User: A lone tyrosine stands out among the aliphatic and polar residues of a mostly helical site on my target, a bacterial NIF system FeS cluster assembly NifU C-terminal domain-containing protein. What makes a 93-residue minibinder better against it?

Target: MEQIIPQQHRELASRIELALSQIRPYLEADAGDITLKEITEDLVVKVELHGSCVDCSLISMTMKGGVESAIKSVAPEIKSIEAINL

Starting binder: HRIIRELKREIRKYKRMQKKGSKFRLAMNILIFQVLNIIKKFEKTGKIDKSIARIVLKNLKAALKLLKKKGASKKDIRFVKIQIKLVKKLLAQ

Predicted starting complex, target first:
């Protein structure tokens, strides 16, 4: 319901969720989380960053880089990654 | 692979010194995760995935700039500088 995933991208969403599961241990010690919110039809992946942040610009940049590096090896077909709430 | 072992060693050393509740702990842990992606790919395939390494290098450099601007500790800055140096060496092979 809160996710917007076209049916043709459901397998891609599963691969992305696997990649996000790998980053979560690094976030949880500081009450952070990341959730997949949308894959657009043109393969833009939108994620939401959760948790308090002392500096959202640094967290946004490092999180986007972390997601990008994690996803690249399992889903090279994505166009880009966006953080919705930053 | 010697550079990979150095990356791991520096990560372990930094993690032992890292304090709970430090100002940039979350950002530093995410940067560590990015470097670990290089290492994990190497351990799975036997090869350095240079596309991942380039992404990580770009992000390390951008993070270093922001960390300096925001007054991060010398320990944090030194760690990122070391990671940049080592990832550059991986890309030069």
């Amino acid at each position: 319901m809160e996710q917007i995933i076209p049916q043709q991208h459901r397998e891609l969403a599963s691969r992305i969720e696997l990649a996000l599961s790998q980053i979560r241990p690094y976030l949880e010690a500081d009450a952070g989380d990341i959730t997949l919110k949308e894959i657009t039809e043109d393969l833009v992946v939108k994620v939401e960053l959760h948790g308090s942040c002392v500096d959202c610009s640094l967290i946004s940049m490092t999180m986007k880089g972390g997601v990008e590096s994690a996803i690249k090896s399992v889903a090279p077909e994505i166009k880009s990654i966006e953080a919705i709430n930053l | 692979h010697r550079i990979i072992r150095e990356l791991k060693r520096e990560i372990r050393k930094y993690k032992r010194m890292q304090k709970k509740g430090s100002k940039f702990r979350l950002a530093m842990n995410i940067l560590i995760f990015q470097v670990l992606n290089i290492i994990k790919k190497f351990e799975k395939t036997g090869k350095i995935d240079k596309s991942i390494a380039r992404i990580v290098l770009k992000n390390l450099k951008a993070a270093l700039k922001l960390l300096k601007k925001k007054g991060a500790s010398k320990k944090d800055i030194r760690f990122v500088k070391i990671q940049i140096k080592l990832v550059k060496k991986l890309l030069a092979q």

Advisor: We can compare each edit with the working design, meaning the best one so far. All structures and binding outcomes here are predicted from a modelled interface, not measured. The starting binder meets the target through its second and third helices and the loop before helix 2.

User: Binder Leu66, in helix 3, rests against target Leu58. Quick check on L66Y: predicted gain, loss, or wash?

Advisor: A wash. Tyr66 keeps that contact, reaches target Ser57 and hydrogen-bonds to target Asp55, but binder Lys70 loses its salt bridge to the same aspartate. One polar interaction may simply replace another. Leu66 stays.

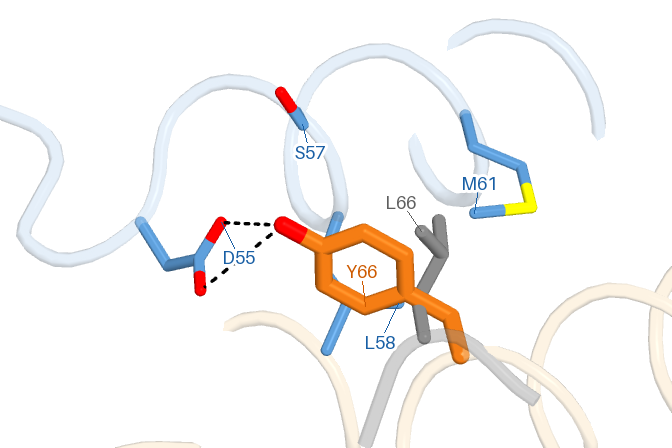
L66Y is shown with the old side chain in gray, the new one in orange, and target Asp55, Ser57, Leu58 and Met61 in blue. The close-ups each come from a single predicted structure, whose polar contacts are dashed; some don't hold up in repeat predictions, and the text doesn't count them.

User: Binder Ala27, in helix 2, also touches target Leu58. What's the predicted effect of A27L on binding?

Advisor: Negative. The design has no reliable bound arrangement, so there are no new contacts to read. The likely problem is too little room for leucine.

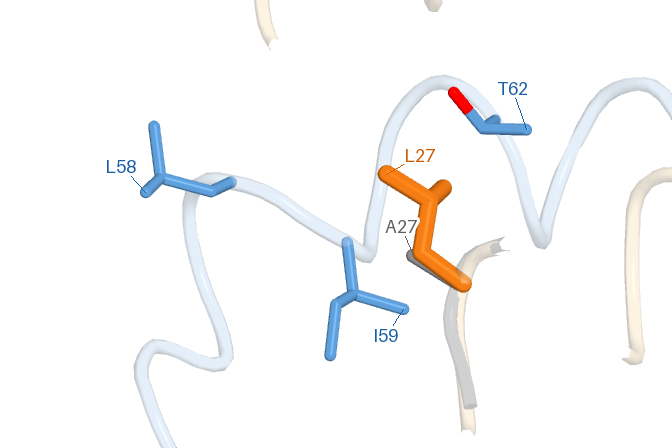
A27L is shown beside target Leu58, Ile59 and Thr62.

User: Is A27F, which replaces that same alanine next to target Leu58 with an aromatic residue, a predicted upgrade over the working design?

Advisor: No, it's a downgrade, and the binder's placement is again uncertain. Both larger hydrophobic residues do worse, which suggests a size limit. Ala27 stays.

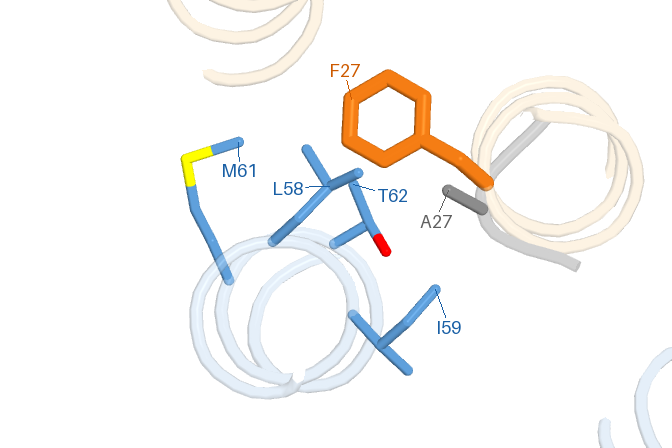
A27F is shown with target Leu58, Ile59, Met61 and Thr62.

User: Binder Phe33, in helix 2, nestles among target Gln22, Ile23, Gly66, Ala70 and that tyrosine, Tyr26. Is the F33W design predicted to bind more strongly?

Advisor: No, it appears comparable. Trp33 keeps target Ile23, Gly66 and Ala70 and adds Val67, but leaves Gln22 and Tyr26. Binder Asn37 also gains contact with target Ala70. The gains and losses seem to cancel, and Phe33 stays.

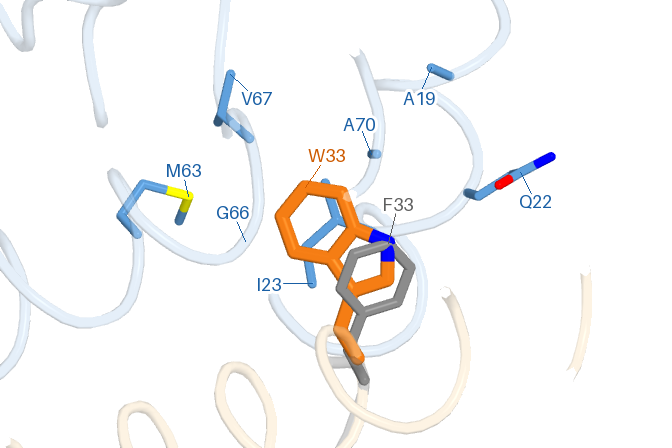
F33W is shown among target residues including Gln22, Ile23, Gly66, Val67 and Ala70.

User: F33H+A62W changes that phenylalanine along with binder Ala62, which meets target Met61 from helix 3. Gain, loss, or wash in the prediction?

Advisor: A loss, with no dependable model of the complex. Histidine may be too polar for the pocket, or tryptophan too bulky beside target Met61, but this design cannot separate the two.

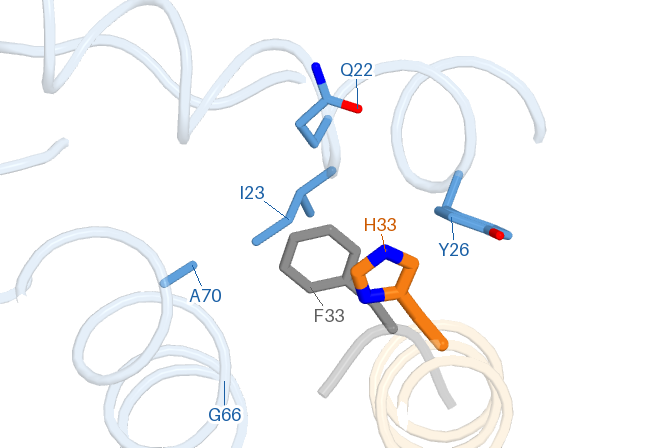
The F33H edit is shown with target Gln22, Ile23, Tyr26, Gly66 and Ala70.

User: F33E puts a carboxylate where the ring meets target Ile23 and Tyr26. What's the expected effect on binding?

Advisor: Strongly negative. No trustworthy bound structure emerges. Glutamate probably gives up the ring's packing while forcing a charge to shed water in a largely nonpolar pocket.

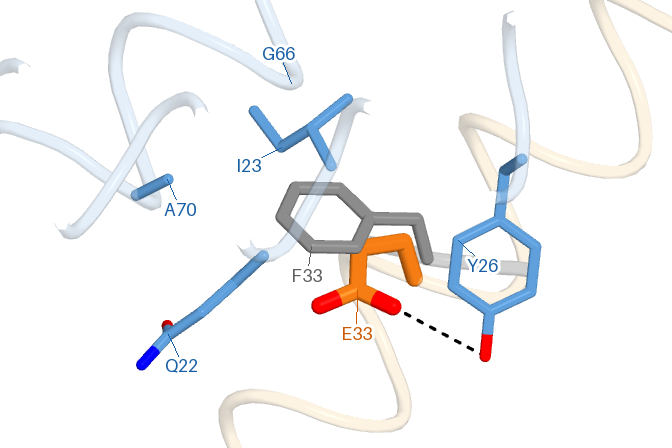
F33E is shown with target Gln22, Ile23, Tyr26, Gly66 and Ala70.

User: Binder Asn37, a turn further along helix 2, hydrogen-bonds to target Ser69. Is N37L an upgrade for predicted binding?

Advisor: Yes, it's an upgrade, and it enters the working design. Leu37 lies against target Ser69 and Ala70. Binder Gln34 takes over the hydrogen bond to Ser69, leaving target Gly65 and the Thr62 backbone. Binder Asn59 now bonds to the Gly65 backbone and binder Ile52 reaches target Lys72, though binder Phe33 loses target Gly66. The benefit plausibly comes from adding nonpolar packing while a neighbour keeps the serine satisfied.

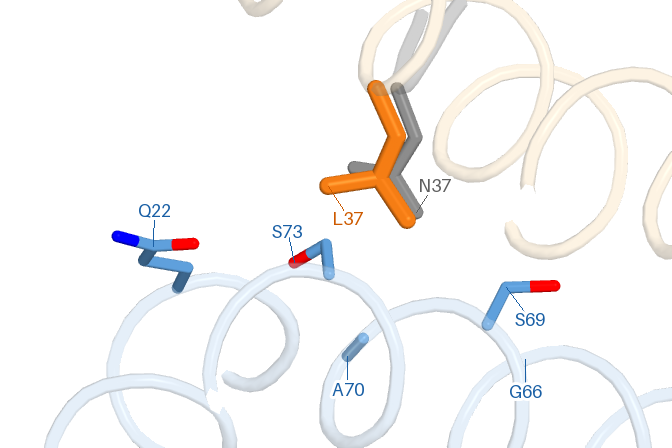
N37L is shown near target Gln22, Gly66, Ser69, Ala70 and Ser73.

User: Binder Phe33 still touches target Gln22, Ile23, Tyr26 and Ala70. Is the F33V design predicted to bind more strongly?

Advisor: No, it appears to bind more weakly, and its docking is uncertain. Valine is nonpolar but short, and less favourable in a helix. Given the earlier tie with tryptophan, this pocket seems to need a large hydrophobic ring.

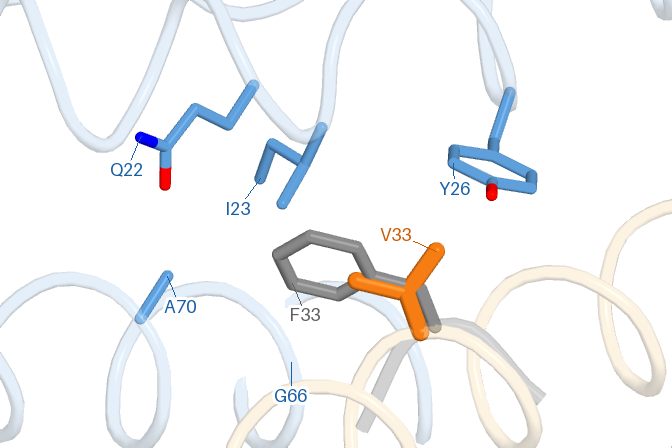
F33V is shown with target Gln22, Ile23, Tyr26, Gly66 and Ala70.

User: Binder Phe24, in the loop before helix 2, leans on target Leu58. Quick check on F24H: predicted gain, loss, or wash?

Advisor: A gain, and it is carried forward. His24 touches the same leucine, so the contacts don't explain the difference. A smaller, more polar ring might suit this loop.

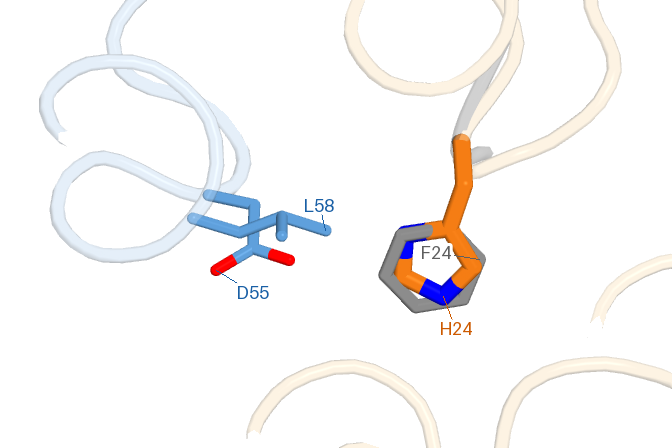
F24H is shown beside target Asp55 and Leu58.

User: H24R replaces that histidine against target Leu58 with arginine. What's the computed effect on binding?

Advisor: Negative. Arg24 still meets Leu58, so again the contacts offer no explanation. A long, flexible, charged chain may settle there less well than a ring. His24 stays.

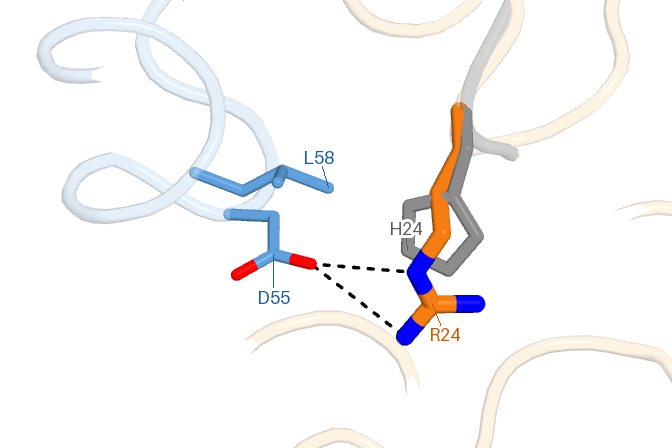
H24R is shown beside target Asp55 and Leu58.

User: Binder Ala62 sits against target Met61. Is A62V a predicted upgrade over the working design?

Advisor: No, it's a sideways move. Val62 touches the same methionine and nothing new. The extra bulk seems tolerated without being useful, so Ala62 remains.

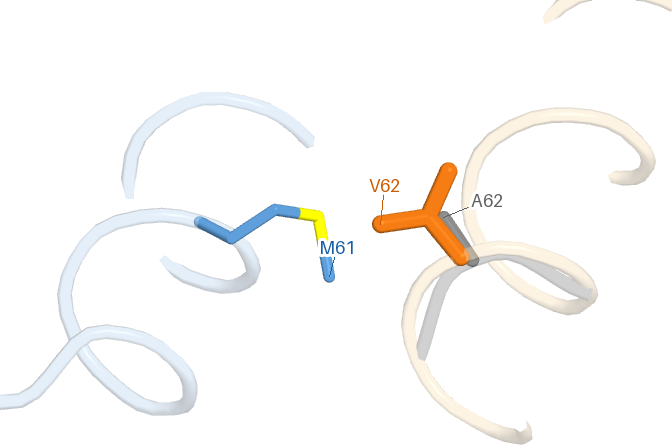
A62V is shown next to target Met61.

User: Binder Lys70, in helix 3, currently forms a salt bridge with target Asp55, hydrogen-bonds to Ser57 and touches Leu58. Is the K70S design predicted to bind more strongly?

Advisor: Yes, it appears to, and Ser70 joins the working design. Serine loses those polar interactions and only grazes target Leu58, so the contacts don't account for the gain. Perhaps immobilising and desolvating the lysine costs more than its interactions return.

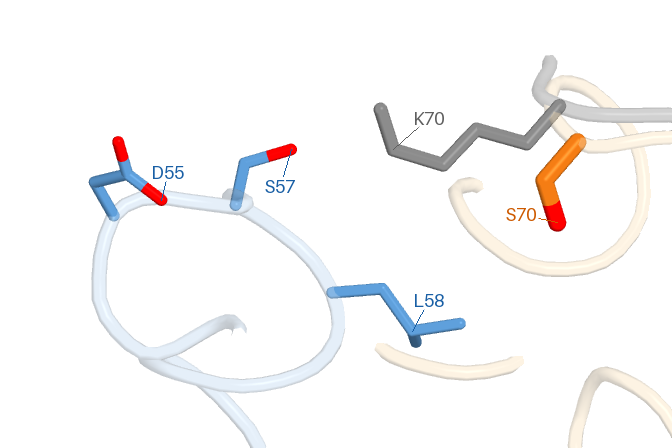
K70S is shown with target Asp55, Ser57 and Leu58.

User: Binder Ile32, in helix 2, has no consistent contact with the target, while binder Ile55, in helix 3, lies against target Glu68, Ser69 and Lys72. What's the predicted effect of I32R+I55L?

Advisor: Positive, and both edits are kept. Arg32 reaches target Tyr26, and Leu55 keeps the isoleucine's partners. Arginine can lie favourably against an aromatic ring, and leucine generally suits a helix better than isoleucine. Either could help, and neither can be credited alone.

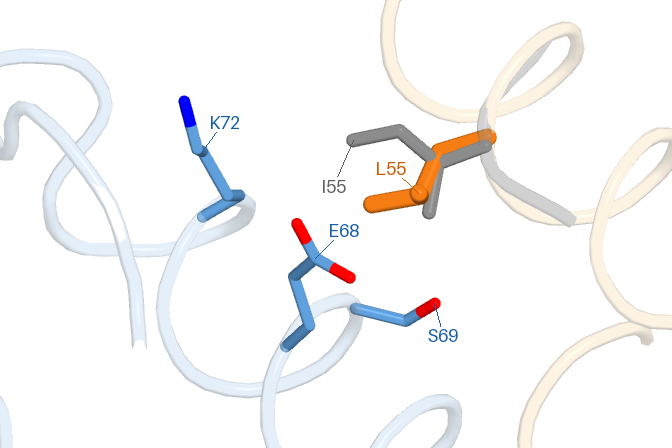
The I55L edit is shown with target Glu68, Ser69 and Lys72.

User: Binder Leu26, in helix 2, fits against target Leu27, Asp30 and Ile59, and binder Ile52, in helix 3, touches target Lys72 and Ser73. Is L26F+I52K an upgrade in the prediction?

Advisor: No, it's a large downgrade, with no reliable placement on the target. Phenylalanine may overfill the leucine's niche, and the new lysine may repel target Lys72. The share of each is unknown.

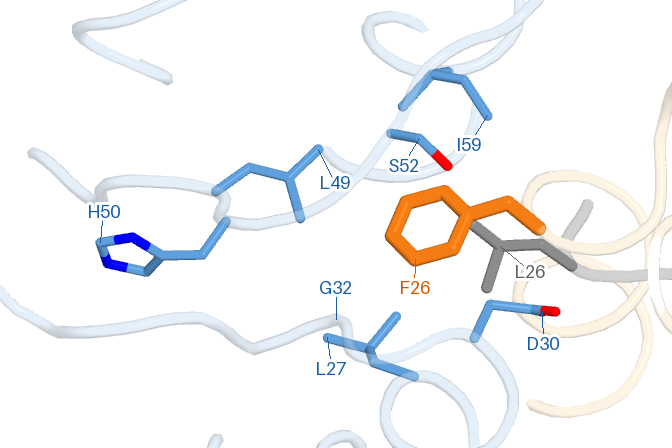
The L26F edit is shown among target residues including Leu27, Asp30, Leu49 and Ile59.

User: Binder Leu55 covers target Glu68, Ser69 and Lys72. Is the L55N design predicted to bind more strongly?

Advisor: No, it appears weaker. Asn55 makes a hydrogen bond to target Ser69 but loses the packing. Glutamate and lysine have hydrocarbon stems beneath their charged tips, and covering those seems to be worth more than the new bond.

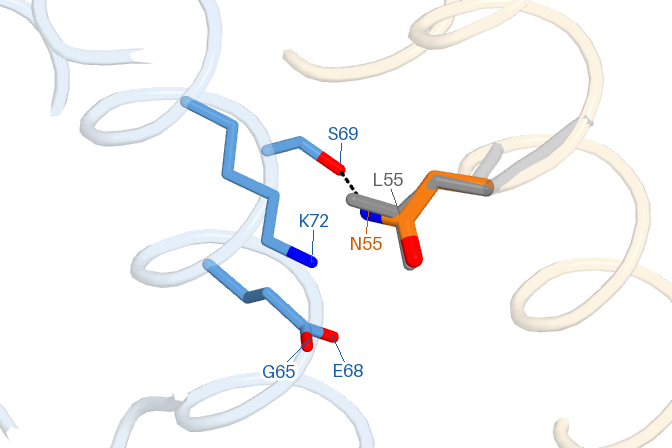
L55N is shown with target Gly65, Glu68, Ser69 and Lys72.

User: I39E+L55T changes the leucine on that same patch, plus binder Ile39, a helix 2 residue with no lasting target contact. Predicted gain, loss, or wash?

Advisor: A large loss. Thr55 only brushes target Glu68 and Ser69, and Glu39 finds no steady partner. Elsewhere, binder Ala27 loses target Thr62, binder Arg32 loses target Tyr26, and binder Asn59 loses its bond to the target Gly65 backbone. Threonine probably covers too little, and glutamate may disturb the binder's own helix packing, but their effects aren't separated.

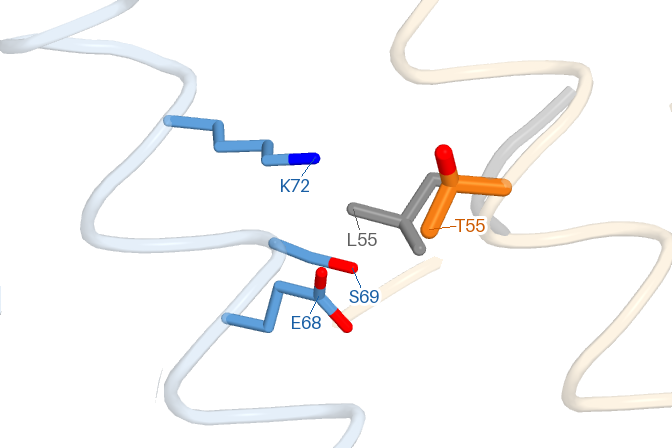
The L55T edit is shown with target Glu68, Ser69 and Lys72.

User: In the working design, binder His24 now only skims target Leu58. What's the predicted effect of H24F, which restores the starting residue?

Advisor: Neutral. Phe24 makes fuller contact with the leucine, with no clear benefit. Histidine's earlier advantage may therefore depend on the rest of the sequence. His24 stays.

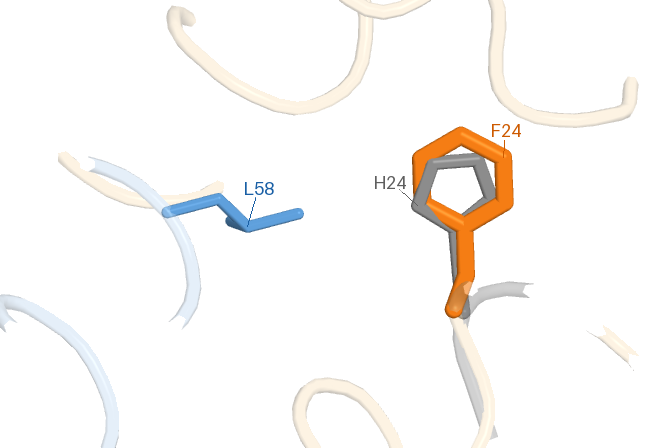
H24F is shown beside target Leu58.

User: Binder Ala27 now sits against target Leu58 and Thr62, and binder Ser70 just reaches Leu58. Is A27F+S70K a predicted upgrade?

Advisor: No, it's a steep downgrade. Phe27 touches target Leu58, Met61 and Thr62, and Lys70 meets Leu58 without regaining its salt bridge. Binder Leu37 picks up target Ala70, but binder Leu31, Arg32 and Ala62 lose target Thr62, Tyr26 and Met61, respectively. The ring may wedge the surfaces apart. Both edits could contribute, since earlier single edits favor Ala27 and Ser70.

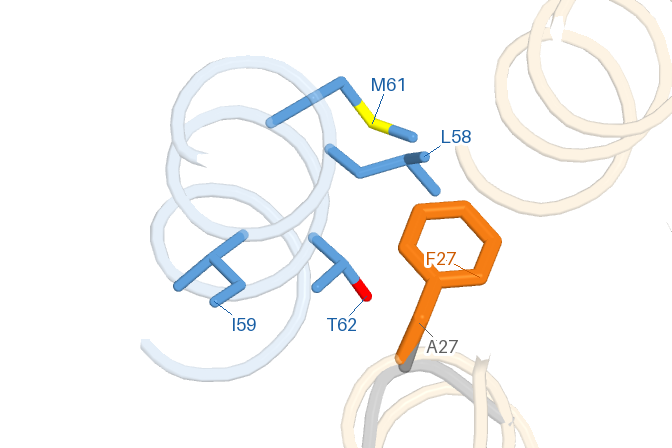
The A27F edit is shown with target Leu58, Ile59, Met61 and Thr62.

User: Which design comes out best overall?

Advisor: The one carrying F24H+I32R+N37L+I55L+K70S. It is predicted to bind far better than the start, and its interface is modelled with confidence.

Final binder: HRIIRELKREIRKYKRMQKKGSKHRLAMNILRFQVLLIIKKFEKTGKIDKSIARLVLKNLKAALKLLKKSGASKKDIRFVKIQIKLVKKLLAQ

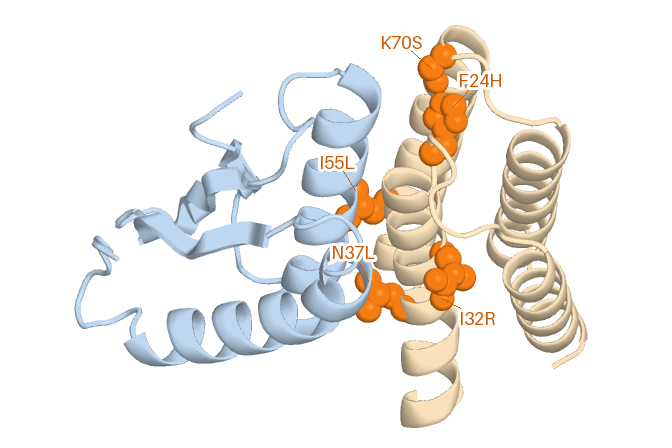
The whole final complex is shown with the target in pale blue, the binder in pale orange, and the side chains that differ from the start as orange spheres.

User: So what does this target want from a binder?

Advisor: The predictions favor a closely fitted, mostly nonpolar face across two helices. On binder helix 2, that means a large hydrophobic ring at position 33 against target Ile23 and Ala70, a small residue at 27 beside target Leu58 and Thr62, and leucine at 37 over target Ser69. Binder Leu26 and Ile30 cover target Leu27, while binder Asn29, Arg32, Phe33 and Leu36 surround target Tyr26.

On binder helix 3, they favor leucine or isoleucine at 55 against target Glu68 and Lys72, with Ile52 alongside, and alanine or valine at 62 against target Met61. Binder Leu66 and Leu67 cover target Leu58. From the two helices, binder Gln34 and Asn59 supply hydrogen bonds to target Ser69, and Asn59 also bonds to the target Gly65 backbone. Near target Leu58, serine is favored over lysine at binder position 70, and histidine over arginine at 24, where phenylalanine can do about as well as histidine.

The predictions argue against bulk at binder position 27, a small or acidic residue at 33, and a short polar residue at 55. A hydrogen bond or salt bridge is no guarantee of better predicted binding here, especially when it costs nonpolar packing.